# Side-chain changes in an antibody Fv against an HxlR-type protein

The target is an HTH hxlR-type domain-containing protein from Eubacteriales.

Target sequence: MEQTELEEFIESIRSSDISGECSVKRALDVVGGKWKLNILTLIVQLDTVRFNEMKRRLYGITNTMLTNSLKELEADKLIKRTQYNEMPLRVEYSLTEKGKSILPVLLELSKWWKQYTTDI

Starting Fv, numbered sequentially along each chain: VH: QVQLVQSGAEVKKPGASVKVSCKASGYIFTEYDINWVRQAPRQGLEWMGMINADTGEARYAQKFKDRVTMTRDTSTSTVYMELSSLRSEDTAVYYCARFPLAPEPIPEDYWGQGTLVTVSS VL: DIVMTQTPLSLSVTPGQPASISCRSSESLKKTDGYTYLYWYLHKPGQPPQLLIYLVSNRYSGVPDRFSGSGSGTDFTLKISRVEAEDVGVYYCMQGLQIPPTFGGGTKVEIK

Predicted structure:
């Protein structure tokens, strides 16, 4: 991020009023919660994944928690549900282009965290 | 809010065809199949077929295979069921539905309001 | 096709009394994923069918806890612990394991 761009962002924060919405807060509302980032990263690892595979790999998640999280991610168009009318029936989840576009942002968050944990 | 809204009641003569529409809203239309189920008077529920809203591929119950055609229009998020060579025993309420055929453990169950088709001479 | 056989064909129940409906499938509804694909629907006159129970024993959203499902393999039961006036209608079991999905013949529940 260029220093000019960062300075403009900081000024945007300083000049925000209560009626405006911060774009960072809105983004965190979309991917926030206990399970959504875990689900997104799992799909990155596996490319496509079925419900039962996610359930097995996401320790402690219930059917209800996983179902609700998938529906929210789907509604926000971060993941795609694909149904294959084979015998037996098969459903897979994958990232959309919008879902993939968050990966550079997650990389920057990871870099930021690693920087501080290695110093402390 | 998921909704399935069907076309209105129809009266047909034997030998005619009927085409029932089912307009979907409140979800990503191409990600879920639509099923058709009917109930004739004093009869049970009977599955007629299903259509993949993404590909347009349909599967039909053997009983209806030669007389039923299911199609969809992704631009209007609408599926259609056409039943040809109508007979009096085809008098029934016809429903479109998203219901639990997928391998997800918690289903989503949504039904249209039903369309009465009456076949009489 | 998987044949679903329901008994009884009808029940006449005094309000507040229990009711029990049996369903038998012609083959096991259990899949290798550990789930058993048996569902119960209620069809009230003038309304579309409503899902009551999914995967044998789980109540669908909004379904009162007086409804319970049980069973395994090929034999299944729907119980209503205390029948109320709004429970009147025709109950269907359905298998969702294979295409075509198939329904039982229905059990009409009435208040006497």

Every structure here, and every gain, loss or tie in binding, is computed rather than measured.

## The target helix at Lys71 and Glu74

Changing heavy Ile28 to Tyr yields a binder predicted to grip the target less firmly than the starting design, our first template. Ile28, in CDR-H1, rests against target Glu74. The tyrosine design cannot be placed reliably, so a ring too bulky for this spot is only a guess. Ile28 stays.

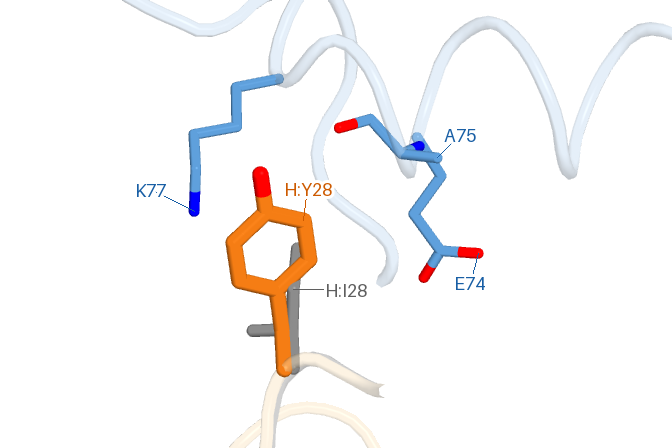
Heavy Ile28 to Tyr, laid onto the template's pose, with the old side chain gray, the new one orange, and target Glu74, Ala75 and Lys77 blue. The close-ups each come from a single predicted structure, whose polar contacts are dashed; the text goes by what most predictions agree on, which may be fewer bonds.

With heavy Glu108 changed to Leu, the design is expected to fall short of the template in binding. This CDR-H3 glutamate lies against target Lys71 and forms a salt bridge with it. The new pose is uncertain, but leucine cannot pair with a charge, which is the likely cost. We keep Glu108.

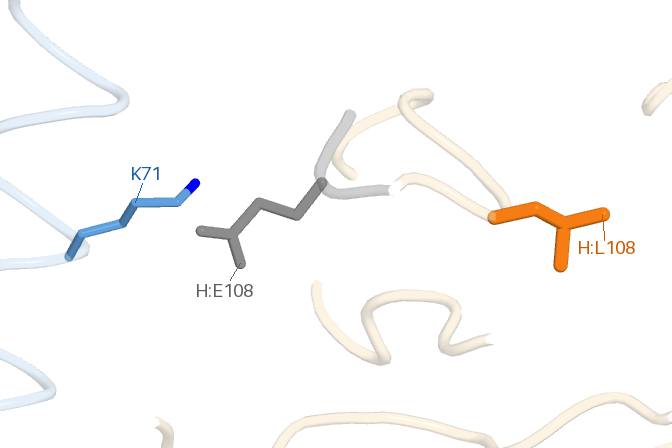
Heavy Glu108 to Leu, laid onto the template's pose, beside target Lys71.

## CDR-H3 near target Arg50

What heavy Pro103 to Asp produces is tighter predicted binding. The proline sits against target Leu89 and Val91, whereas the aspartate forms a salt bridge with target Arg50 and leans on Arg90. Next door, heavy Glu104 gains packing against target Tyr93. An acid plausibly suits these arginines, and this design becomes the template.

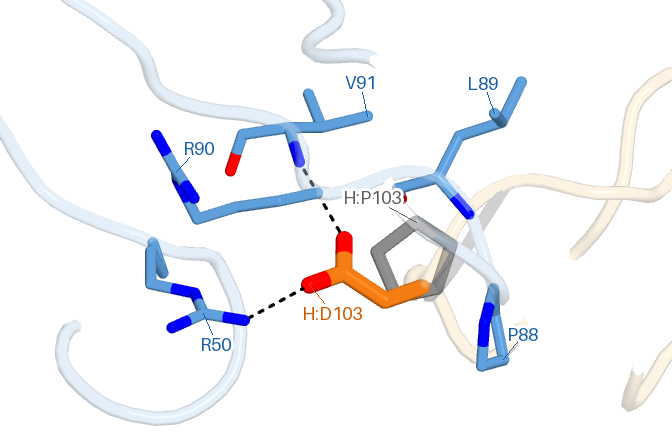
Heavy Pro103 to Asp, with target Arg50, Leu89, Arg90 and Val91.

## CDR-H1 and the light-chain loops

Together, heavy Glu31 to Ser and light Gly96 to Met increase the binder's computed affinity. Glu31 holds its negative charge close to target Glu74. Serine hydrogen-bonds to that glutamate instead and keeps the backbone bond to target Arg81, though heavy Tyr32 loses its hold on Glu74. In CDR-L3, Gly96 has no lasting contact, while methionine meets target Met87, as heavy Met50 and Phe99 now do too. Relieved repulsion and added hydrophobic packing could both help, and we cannot divide the credit. Both changes enter the template.

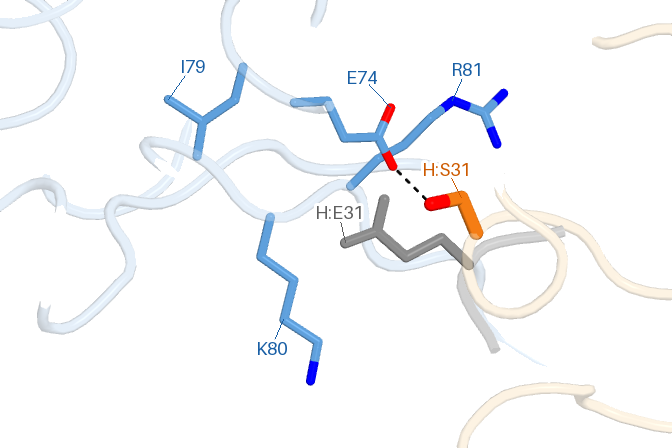
Heavy Glu31 to Ser, with target Glu74, Lys80 and Arg81.

The binder bearing heavy Ser31 to Lys and light Pro101 to Phe is predicted to stick to the target far worse than the template. Ser31 bonds to target Glu74 and Arg81, and Pro101 in CDR-L3 touches target Met87. No trustworthy pose emerges to show what replaces those contacts. Either larger side chain might crowd its site, and neither is kept.

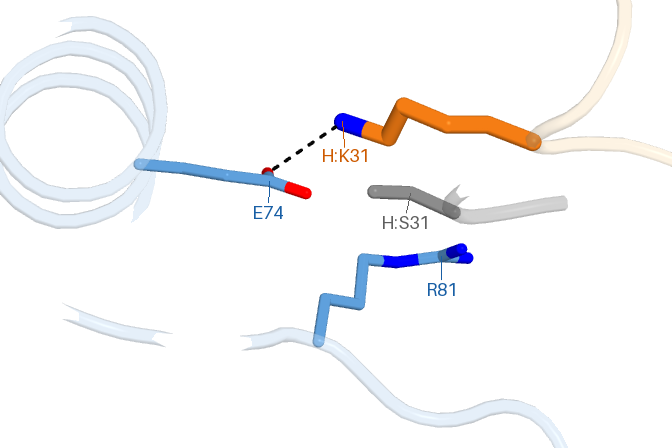
Heavy Ser31 to Lys, with target Glu74 and Arg81.

The short version for heavy Tyr32 to Gln with light Tyr37 to Trp: much worse predicted binding. Tyr32 lies against target Arg81, but glutamine only grazes Arg81 and Gln83, and heavy Ser31 loses its bond to target Glu74. In CDR-L1, tryptophan contacts target Pro88 as the tyrosine does. The losses point toward the heavy-chain change without isolating it, and both changes are dropped.

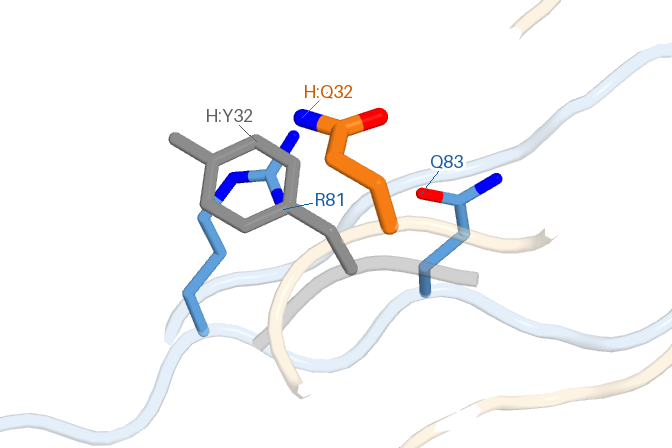
Heavy Tyr32 to Gln, with target Arg81 and Gln83.

Heavy Tyr32 to Asp gives a binder modelled to hold the target less firmly than the template. Aspartate trades the ring's packing on target Arg81 for a salt bridge, and again the bond from heavy Ser31 to target Glu74 goes. I infer that the ring helps seat this stretch of CDR-H1 in a way the charge pair cannot. Tyr32 remains.

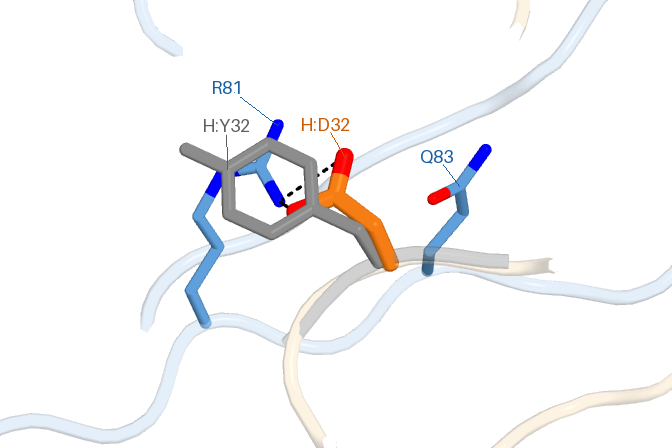
Heavy Tyr32 to Asp, with target Arg81 and Gln83.

## The target strand and loop from Gln83 to Leu89

Given heavy Met50 to Ser, we expect the design to trail the template in binding. In CDR-H2, the methionine's contact with target Met87 gives way to a hydrogen bond with target Asn85. A small polar group apparently does not repay the lost nonpolar surface, so Met50 stays.

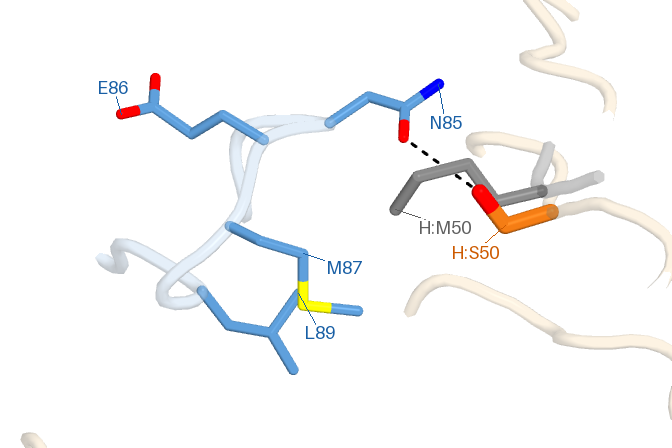
Heavy Met50 to Ser, with target Asn85, Glu86 and Met87.

What comes of light Met96 to Phe is far weaker computed binding. Methionine nestles against target Met87, while the ring settles on target Leu89. Heavy Met50 also leaves Met87, and backbone hydrogen bonds to target Gln83 and Asn85 disappear, although other contacts form. A flexible chain probably fits here better than a rigid ring, and the template keeps Met96.

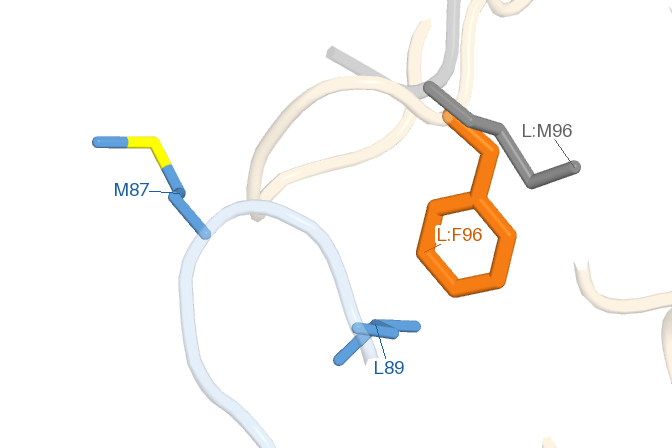
Light Met96 to Phe, with target Met87 and Leu89.

Within CDR-H1, the heavy Asp33 to Tyr change sharply decreases predicted affinity. Both residues touch target Gln83 and bond to it through their backbone, and tyrosine adds packing and hydrogen bonds at target Tyr84 and Asn85. However, heavy Ser31 loses packing on target Arg81, and heavy Met50 on target Met87. The ring may win its contacts by displacing its neighbours, though the contacts hardly explain so large a drop. The change is set aside.

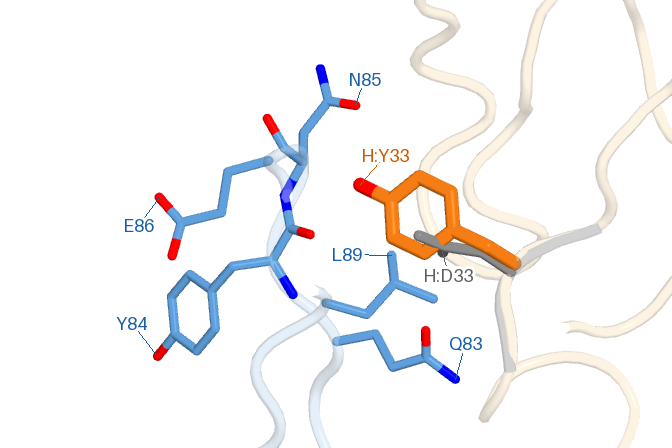
Heavy Asp33 to Tyr, with target Gln83, Tyr84 and Asn85.

## Heavy-chain loops across the target's strands and helices

Bearing heavy Glu104 to Asp, the binder is expected to stick less well than the template. The CDR-H3 glutamate pairs with target Arg81, hydrogen-bonds to Tyr93 and touches Phe51. Aspartate retains only the salt bridge, suggesting that reach matters as well as charge. Glu104 is retained.

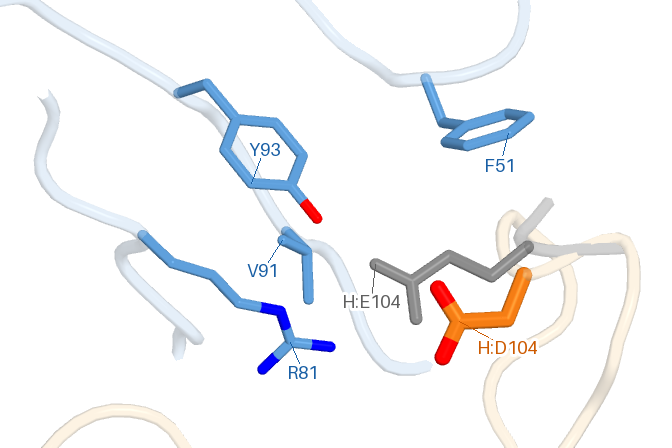
Heavy Glu104 to Asp, with target Phe51, Arg81 and Tyr93.

In brief, for heavy Pro100 to Tyr: about the same predicted binding. The proline just brushes target Leu89, and tyrosine finds no consistent partner. Heavy Asp103 gains a bond to the backbone of target Val91, while light-chain contacts with target Asn52 and Met87 are lost. These shifts may cancel, and the template is unchanged.

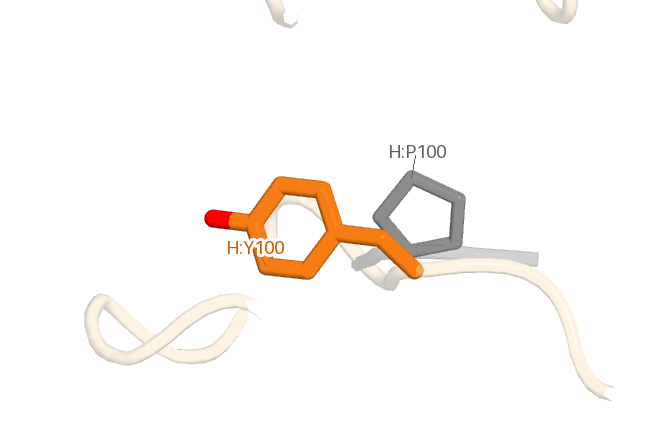
Heavy Pro100 to Tyr, with no target residue near enough to draw.

Heavy Asp33 to Leu yields a binder predicted to grip more firmly than the template. Leucine preserves the packing and backbone bond at target Gln83 and also reaches target Asn85. Heavy Asn52 gains a hydrogen bond to Asn85, and heavy Met50 shifts from target Met87 to Asn85 and Glu86. Heavy Arg59 and Phe99 each lose some packing. A medium-sized nonpolar side chain seems to fill a space for which tyrosine is too large. Leu33 joins the template.

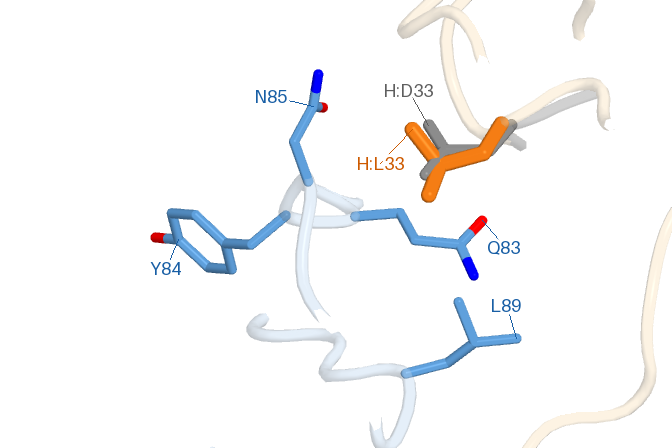
Heavy Asp33 to Leu, with target Gln83, Tyr84 and Asn85.

Given heavy Pro105 to Gly, the design is expected to surpass the template in binding. Proline presses on target Phe51 and Asn63, whereas glycine merely skims them and Thr67. Nearby, heavy Asp103 now lies against target Arg50 and hydrogen-bonds to both the backbone and side chain of target Asn52. A freer CDR-H3 backbone presumably lets the aspartate settle in, and Gly105 is carried forward.

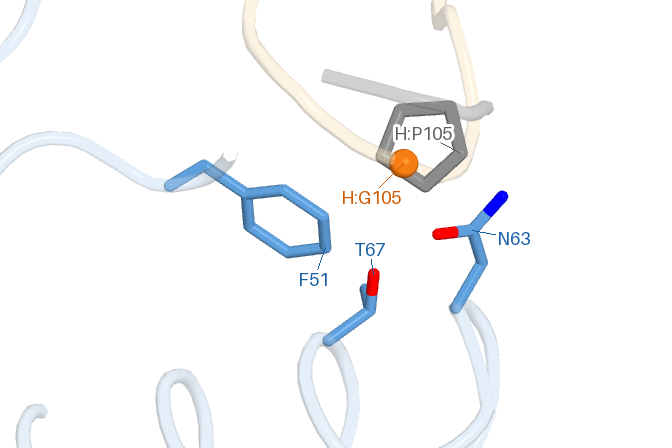
Heavy Pro105 to Gly, with target Phe51, Asn63 and Thr67.

## The whole interface

The best design combines heavy Ser31, Leu33, Asp103 and Gly105 with light Met96. It is predicted to bind far better than the start, and its interface is modelled with confidence.

Final sequence: VH: QVQLVQSGAEVKKPGASVKVSCKASGYIFTSYLINWVRQAPRQGLEWMGMINADTGEARYAQKFKDRVTMTRDTSTSTVYMELSSLRSEDTAVYYCARFPLADEGIPEDYWGQGTLVTVSS VL: DIVMTQTPLSLSVTPGQPASISCRSSESLKKTDGYTYLYWYLHKPGQPPQLLIYLVSNRYSGVPDRFSGSGSGTDFTLKISRVEAEDVGVYYCMQMLQIPPTFGGGTKVEIK

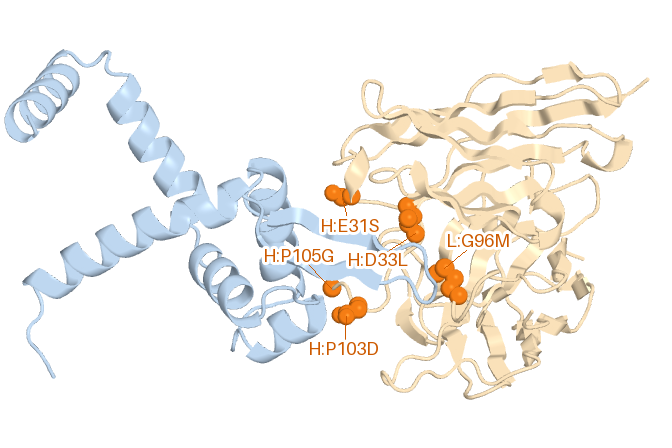
The final complex, with the target pale blue, the binder pale orange, and side chains that differ from the start as orange spheres.

In CDR-H3, the predictions favor acids facing the target's basic residues: heavy Asp103 at Arg50, Glu108 at Lys71, and Glu104 at Arg81, with enough length to reach target Tyr93. They also prefer flexible glycine to proline at heavy position 105.

In CDR-H1, they favor heavy Ile28 and a small, neutral Ser31 beside target Glu74, aromatic Tyr32 on target Arg81, and aliphatic Leu33 against target Gln83 and Asn85. The target loop from Asn85 to Met87 appears to suit pliable methionines at heavy 50 and light 96, although the gain from light Met96 is seen only together with heavy Ser31.

The same predictions argue against large rings at heavy 28, heavy 33 and light 96, and probably against an acid next to target Glu74. They also discourage giving up the packing of heavy Tyr32 or Met50 for a new polar bond.